# Side-chain replacements in a minibinder against a glycosyl transferase family 3 domain-containing protein

The binder covered a mostly helical surface of its target, a glycosyl transferase family 3 domain-containing protein. Leucine, alanine, valine and glycine made up much of this surface, with polar and charged residues interspersed. The 89-residue minibinder met it with three helices.

Target sequence: MFAVRSGVDYEDALVHLSTLLKGAFATNLKALELAKGTCRDLLLSNDHGLDSAKAVVEALLDGVERQQLAGRKMVPGI

Starting binder sequence: MEEEFRKISRRARNQIAAAKQGLENPDDLLDFIDEFEEDLAIMADYLEEDAEELGSDTGAKLSKIVRRLSKSFRKLRKELKKQIKEKRN

The predicted pose of the binder on its target:
């Protein structure tokens, strides 16, 4: 039912968040090259948190795509 | 709000590109971490408001995860800054 609540803004926010998480993940990996001790532990914990957030975002986006495909009102590739 | 999200996405894409080219300056890494903390907090605020309006339990859970990440990056920045000072970045 995304279209009822200005779903474009919600879907756009999820896409932006996905991009932000990808950037955070890439930066987190590079920081591991510099980190030791407690900082390294925090980076490993962040990796798990990033994976969890990514999984939820992907599930929500898959739900939106499934609804759009079932409706077949717009071509997603436009 | 839409312009703010587009700026967040642009920063993230630039950070991904910088990481691929070899982010060797620790001060730039600290700046990226600070930007992630702030941008994650913005996204968490939006998701919380949107989840309340839509009554979405999954959205509310996502907002809490994102806010926890923002706070974790804040702690990370403090710890990494201390380690960099010890190495005379």
């Amino acid at each position: 039912m995304f279209a009822v609540r200005s779903g474009v803004d919600y879907e756009d926010a999820l896409v932006h968040l996905s991009t932000l998480l990808k950037g955070a993940f890439a930066t987190n990996l590079k920081a591991l090259e510099l980190a030791k001790g407690t900082c390294r532990d925090l980076l490993l914990s962040n990796d798990h948190g990033l994976d969890s957030a990514k999984a939820v975002v992907e599930a929500l986006l898959d739900g939106v795509e499934r609804q759009q495909l079932a409706g077949r009102k717009m071509v997603p590739g436009i | 709000m839409e312009e703010e999200f587009r700026k967040i996405s642009r920063r993230a894409r630039n950070q991904i590109a910088a990481a691929k080219q070899g982010l060797e300056n620790p001060d730039d890494l600290l700046d990226f971490i600070d930007e992630f903390e702030e941008d994650l907090a913005i996204m968490a605020d939006y998701l919380e408001e949107d989840a309340e309006e839509l009554g979405s339990d999954t959205g509310a859970k996502l907002s809490k995860i994102v806010r926890r990440l923002s706070k974790s990056f804040r702690k990370l920045r403090k710890e990494l800054k201390k380690q960099i000072k010890e190495k005379r970045n």

All structures and effects on binding were computed, and none was tested experimentally. Each mutant was compared with the parent sequence, meaning the best design up to that point, and all replacements were in the binder.

## 1. L40E

Leu40, in the binder's second helix, lay against target Leu20. L40E was predicted to destabilize the complex and was not retained. No reliable bound structure emerged for the mutant. A likely reason was the cost of stripping water from a carboxylate beside a leucine, which offers no polar partner in return.

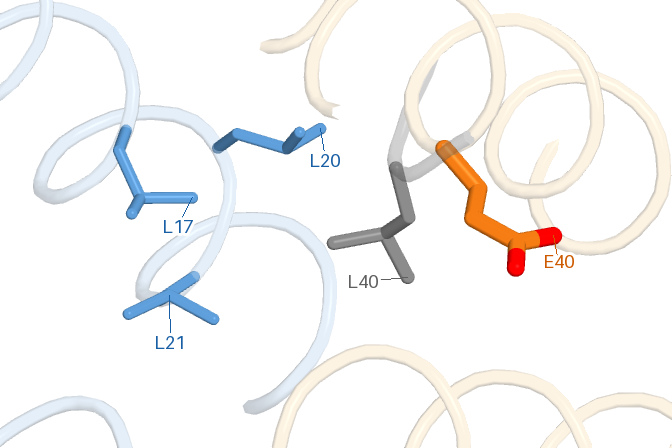
L40E laid onto the parent structure near target Leu17, Leu20 and Leu21, with the old side chain gray, the new one orange and target residues blue. Each close-up shows one of several predicted models, with close polar atoms joined by dashes; the text goes by what most predictions agree on, which may be fewer bonds.

## 2. F5W

Phe5, in the first helix, contacted target Ala13 and His16. The computed verdict on F5W was weaker binding, and phenylalanine stayed. The mutant could not be placed on the target with confidence. Tryptophan is also aromatic, but its larger double ring may have exceeded the available space.

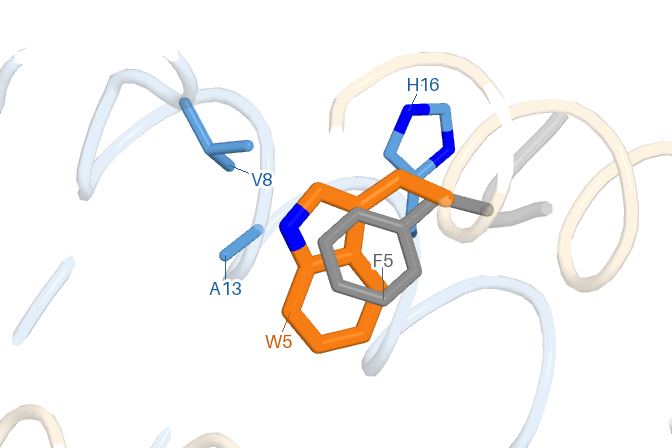
F5W with target Val8, Ala13 and His16.

## 3. F73K

Phe73, in the third helix, rested on target Ala24. If F73K were made, binding would be expected to suffer, so the parent sequence was kept. Modeling gave no dependable complex. The small alanine probably left a hollow that a phenyl ring filled better than a flexible, charged lysine.

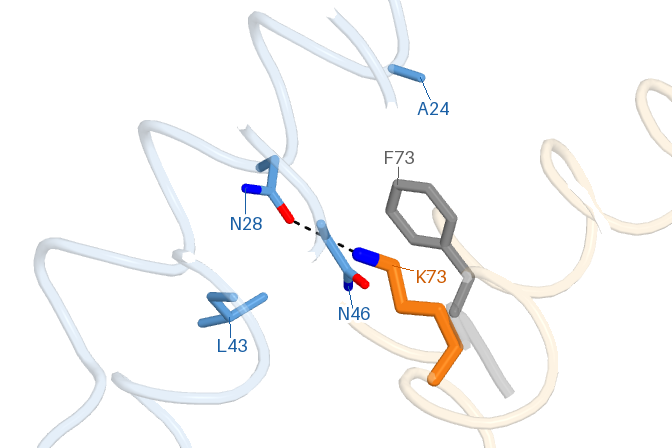
F73K with target Ala24, Asn28, Leu43 and Asn46.

## 4. E53A/Q83L

Glu53 in the second helix formed a salt bridge with target Arg5, and Gln83 in the third hydrogen-bonded to the backbone of target Lys36. The predicted outcome of E53A/Q83L was a less stable complex, and the pair was dropped. The binding arrangement became uncertain. Neither new side chain could supply the original polar interaction, but their separate effects were unresolved.

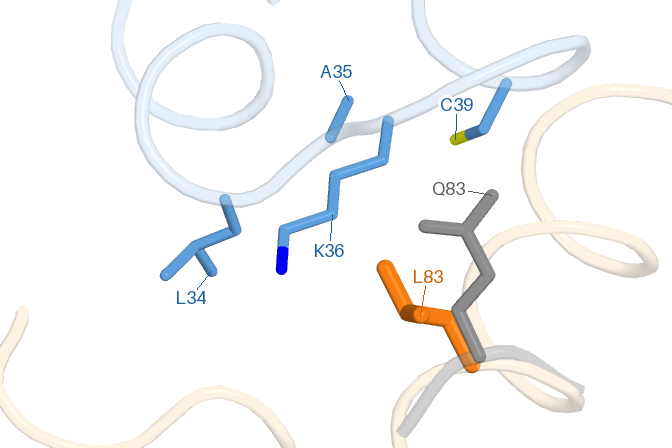
Q83L with target Leu34, Ala35, Lys36 and Cys39.

## 5. S72T

Ser72, in the third helix, formed a hydrogen bond with target Asn46. Predicted binding held roughly steady with S72T, and serine was retained. Thr72 touched Asn46 without the hydrogen bond, and binder Phe73 also reached that residue. The added packing may have offset the lost bond.

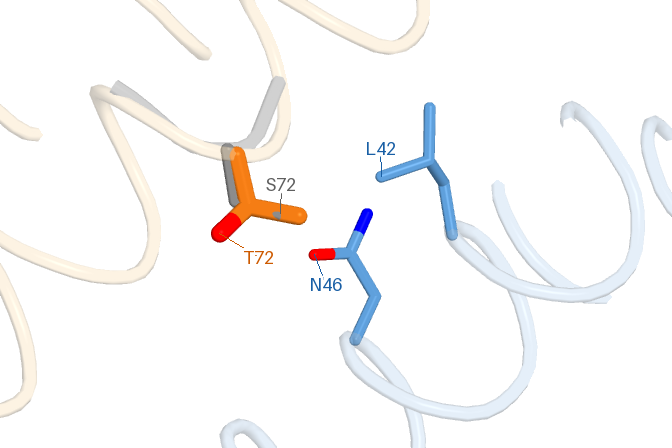
S72T with target Leu42 and Asn46.

## 6. A12H/A19E

In the first helix, Ala12 contacted target Thr19, while Ala19 touched target Ala26 and made a hydrogen bond through its backbone to target Lys30. Making A12H/A19E would be expected to compromise binding, and neither replacement was kept. The model did not settle on a credible complex. Crowding by histidine or an unfavorable setting for glutamate could each have contributed.

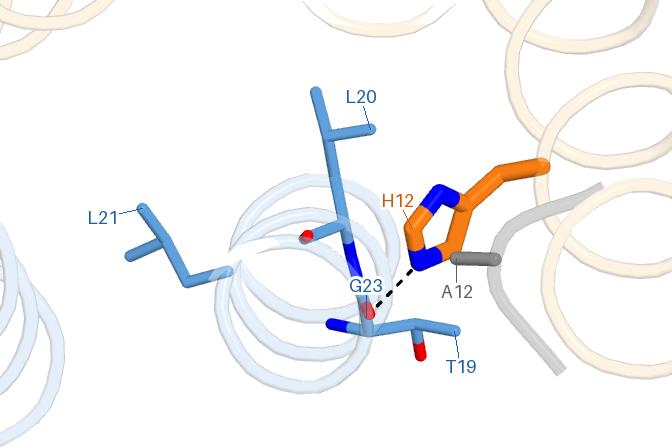
A12H with target Thr19, Leu20, Leu21 and Gly23.

## 7. F5L

Binder Phe5 sat against target Ala13 and His16. F5L left the modeled stability of the complex about unchanged and was not adopted. Leu5 preserved both contacts. Elsewhere, binder Ser72 lost its hydrogen bond to target Asn46, and binder Lys87 approached the like charge of target Lys36. Together with F5W, this suggested that position 5 needed a suitably sized hydrophobic group, though not necessarily a ring.

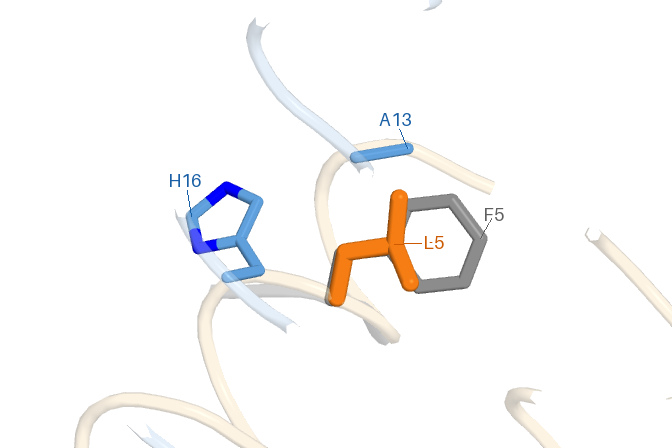
F5L with target Ala13 and His16.

## 8. K75P

Lys75, within the third helix, lay along target Leu42. Computed binding worsened with K75P, and lysine remained. No trustworthy interface was obtained. Proline lacks the amide hydrogen needed for helical hydrogen bonding, so it probably distorted a helix that carried many of the target contacts.

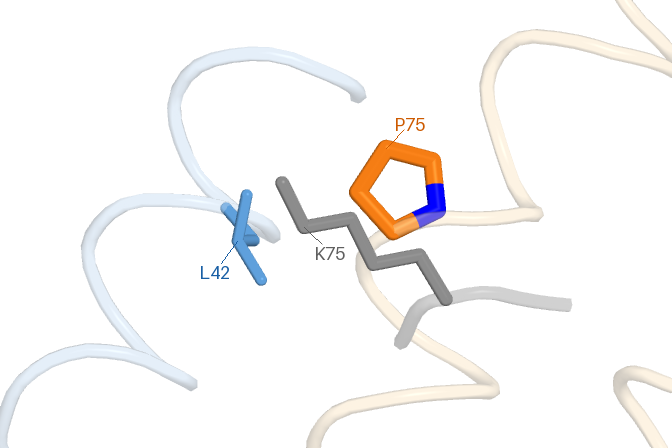
K75P with target Leu42.

## 9. A12T/Q83F

Binder Ala12 touched target Thr19, and binder Gln83 hydrogen-bonded to the backbone of target Lys36. If A12T/Q83F were introduced, weaker binding would be predicted, so the pair was set aside. The mutant's contacts could not be assigned reliably. Threonine may have crowded a close approach between helices, and phenylalanine could not replace the hydrogen bond. Neither position was varied alone, which left the cause open.

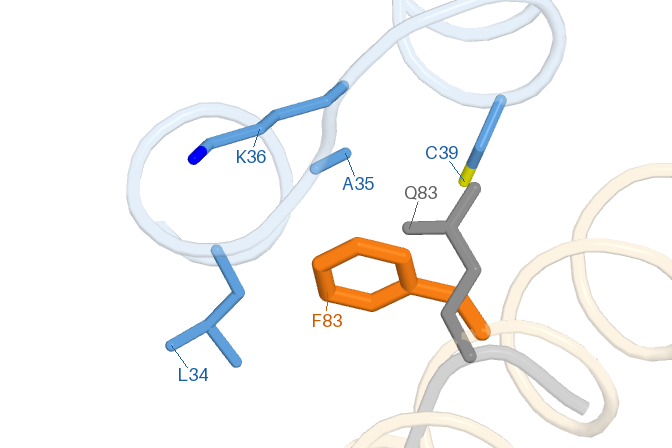
Q83F with target Leu34, Ala35, Lys36 and Cys39.

## 10. V66L

Val66, in the third helix, contacted target Leu17. V66L was predicted to stabilize the complex, and this mutant became the parent sequence. Leu66 kept the same partner, while binder Phe73 gained contact with target Asn46. Leucine reaches farther than valine and suits a helix better, so it may have filled the space beside Leu17 more fully or steadied the helix.

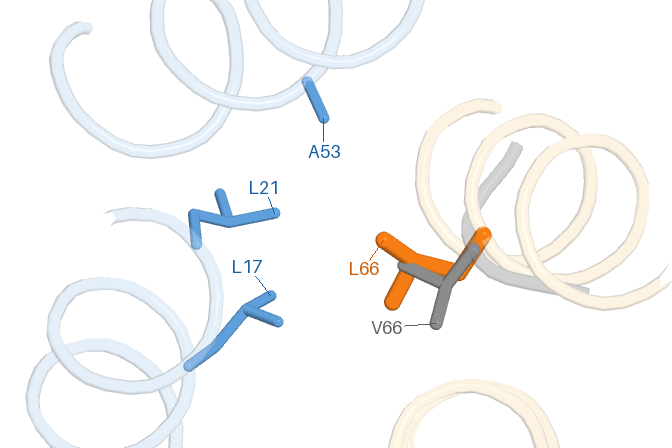
V66L with target Leu17, Leu21 and Ala53.

## 11. L76I

In the new parent sequence, Leu76 of the third helix touched target Cys39, Leu42 and Leu43. The computed verdict on L76I was improved binding, and it was carried forward with V66L. Ile76 kept both leucine contacts and exchanged Cys39 for target Asn46. Binder Leu29 gained contact with target Lys30, while binder Ala19 eased away from target Ala26. Because the two side chains are isomers, shape probably mattered more than size.

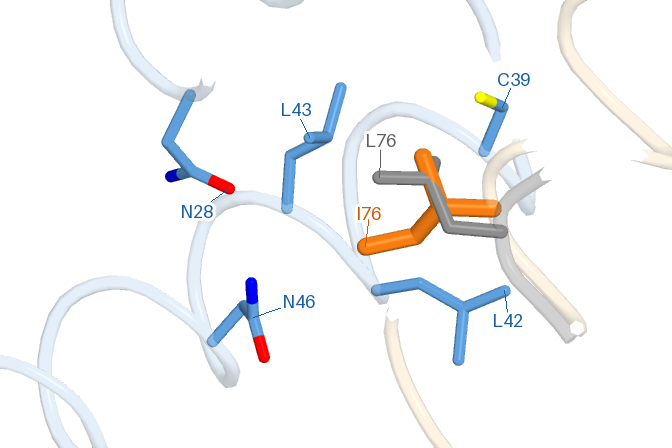
L76I with target Asn28, Cys39, Leu42, Leu43 and Asn46.

## 12. F5I/I8L

In the first helix, Phe5 now contacted target Val8, Ala13 and His16, and Ile8 contacted target Leu20. F5I/I8L would be expected to impair binding and was not retained. Binder Ile5 kept Ala13 and His16 but lost Val8, and binder Leu8 had no consistent partner. These losses may have outweighed new contacts from binder Leu80 to target Leu34 and Ala35, although neither replacement could be blamed individually.

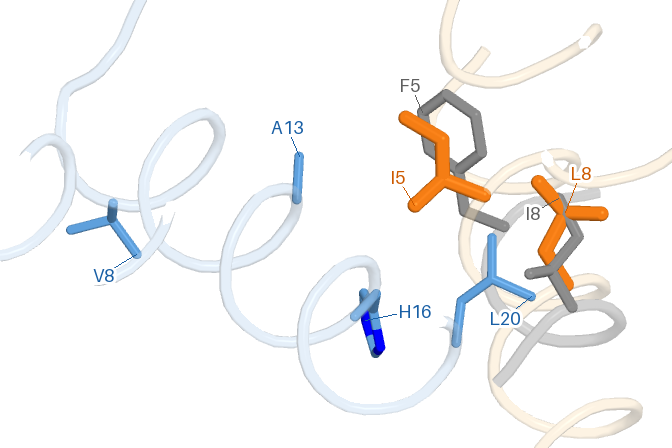
F5I/I8L with target Val8, Ala13, His16 and Leu20.

## 13. D50V

Asp50, in the second helix, formed a salt bridge with target Arg5. The predicted outcome of D50V was a more stable complex, and it joined the parent sequence. Val50 lay against target Tyr10, and binder Leu80 gained contact with target Ala35. Salt bridges exposed to water often contribute little, so covering part of an aromatic ring was plausibly worth more than the charge pair.

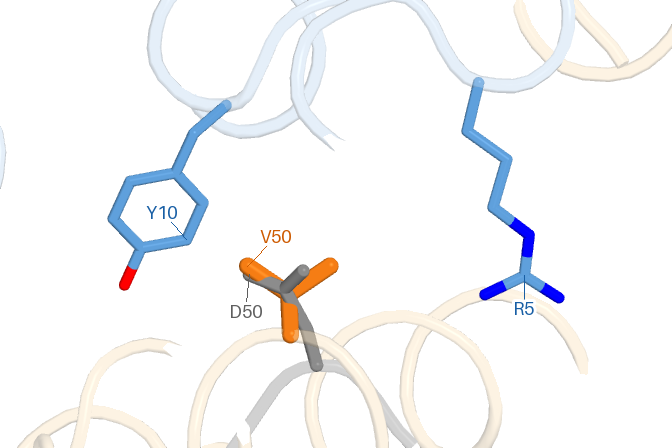
D50V with target Arg5 and Tyr10.

## 14. I8W

Binder Ile8 rested against target Leu20. Predicted binding declined with I8W, and isoleucine stayed. Despite its size, Trp8 made no persistent contact with the target, and binder Ser9 lost contact with target Thr19. Both leucine and tryptophan had thus failed to hold Leu20, suggesting that the shape of isoleucine suited this position.

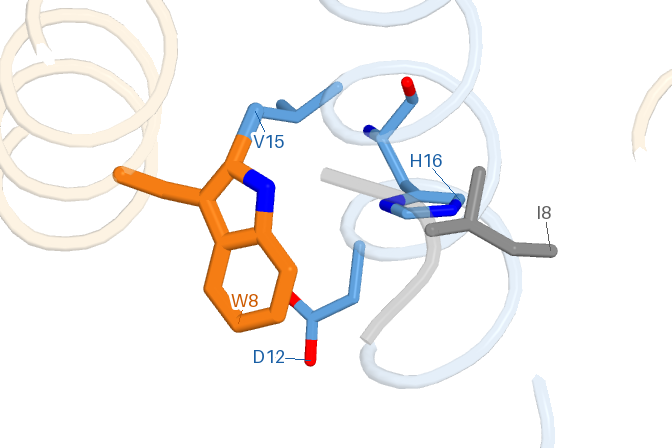
I8W with target Asp12, Val15 and His16, the parent binder being laid onto the mutant structure.

## 15. Y46D/I65W

Tyr46 in the second helix covered target Ala13, and Ile65 in the third covered target Ala53. If Y46D/I65W were made, binding would be predicted to suffer severely, and the pair was discarded. No convincing bound arrangement was found. Aspartate would put a short, charged group at a nonpolar contact, while tryptophan might hold the helices apart. Either or both could have caused the large loss.

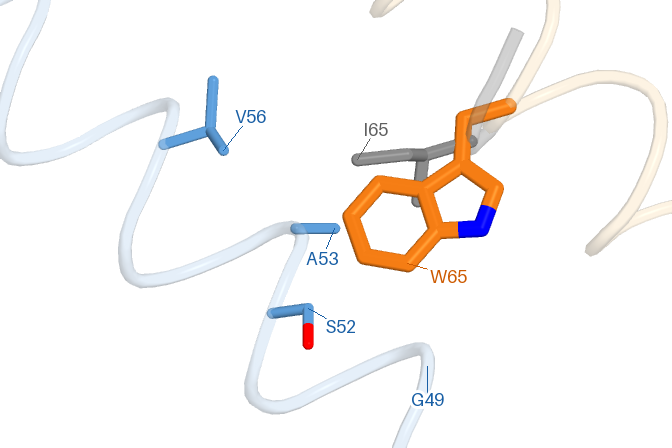
I65W with target Gly49, Ser52, Ala53 and Val56.

## 16. G22Q

Gly22, in a binder loop, only grazed target Lys30. G22Q left the predicted stability of the complex essentially unchanged and was not carried forward. Gln22 found no lasting partner, and binder Leu80 lost contact with target Ala35. The added side chain probably remained in solvent.

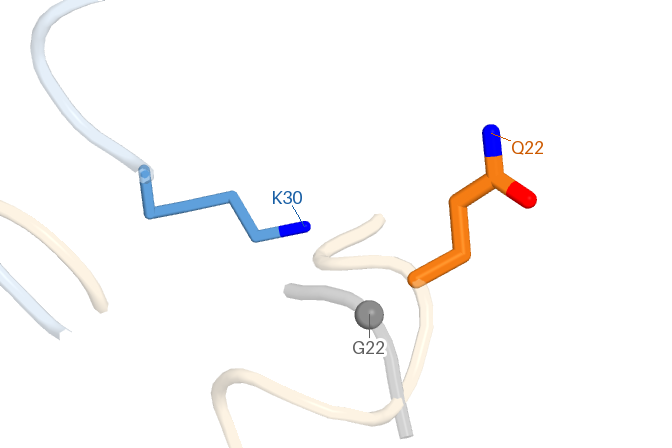
G22Q with target Lys30.

## 17. A19L/F36N

Ala19 in the first helix made only marginal contact with target Ala26 and Lys30, whereas Phe36 in the second spanned target Leu20, Gly23, Ala24 and Thr27. Computed binding improved with A19L/F36N, and both replacements were kept. Binder Leu19 engaged target Ala26, Thr27 and Lys30, while binder Asn36 retained only Ala24. Binder Gln83 also stopped packing against target Lys36. The longer reach of leucine may have compensated for the missing ring, but neither replacement was examined alone, so F36N could have been helpful, neutral or costly.

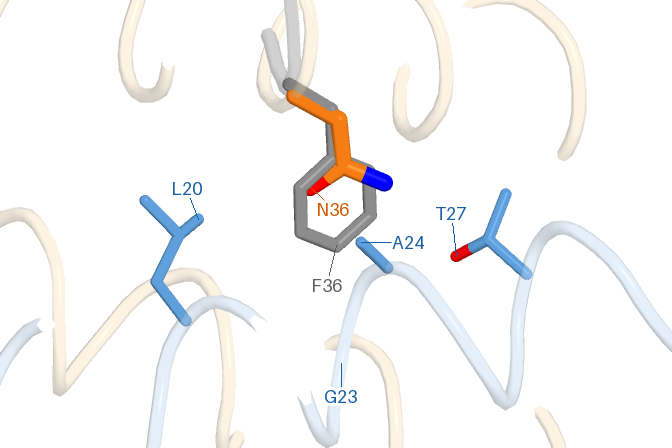
F36N with target Leu20, Gly23, Ala24 and Thr27.

## Final design and preferences of the target

The best design of the series carried A19L/F36N/D50V/V66L/L76I. It was predicted to bind far better than the starting sequence, and its interface was modeled with confidence.

Final binder sequence: MEEEFRKISRRARNQIAALKQGLENPDDLLDFIDENEEDLAIMADYLEEVAEELGSDTGAKLSKILRRLSKSFRKIRKELKKQIKEKRN

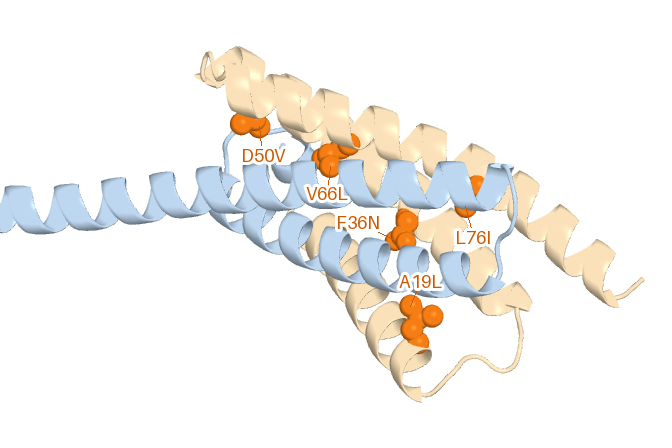
The final complex, with the target pale blue, the binder pale orange and the side chains that differ from the start as orange spheres.

The predictions favored a broad hydrophobic face built from closely fitting side chains. At its center, binder Met43, Leu62 and Leu66 gathered around target Leu17, binder Ile8 and Leu40 met target Leu20, and binder Phe73 covered target Ala24, Asn46 and Leu50. The individually supported gains were all aliphatic: leucine at binder position 66, isoleucine at 76 against target Leu42 and Leu43, and valine at 50 against target Tyr10. Binder position 5 accepted phenylalanine or leucine beside target Ala13 and His16. Leucine at 19 and asparagine at 36 were supported only as a pair.

Hydrogen bonds accompanied this packing, from binder Ser9, Gln15 and Ser72 to target His16, Thr27 and Asn46, respectively, and from binder Gln83 and Lys87 to the target backbone. The Ser72 bond appeared dispensable, while the case for keeping binder Gln83 and the small Ala12 rested on double mutants alone.

The predictions disfavored charged replacements at binder positions 40 and 73, tryptophan at 5 or 8, proline within the third helix and, most strongly, the combination of aspartate at 46 with tryptophan at 65. Overall, they favored medium-sized nonpolar side chains matched to the target surface over added bulk.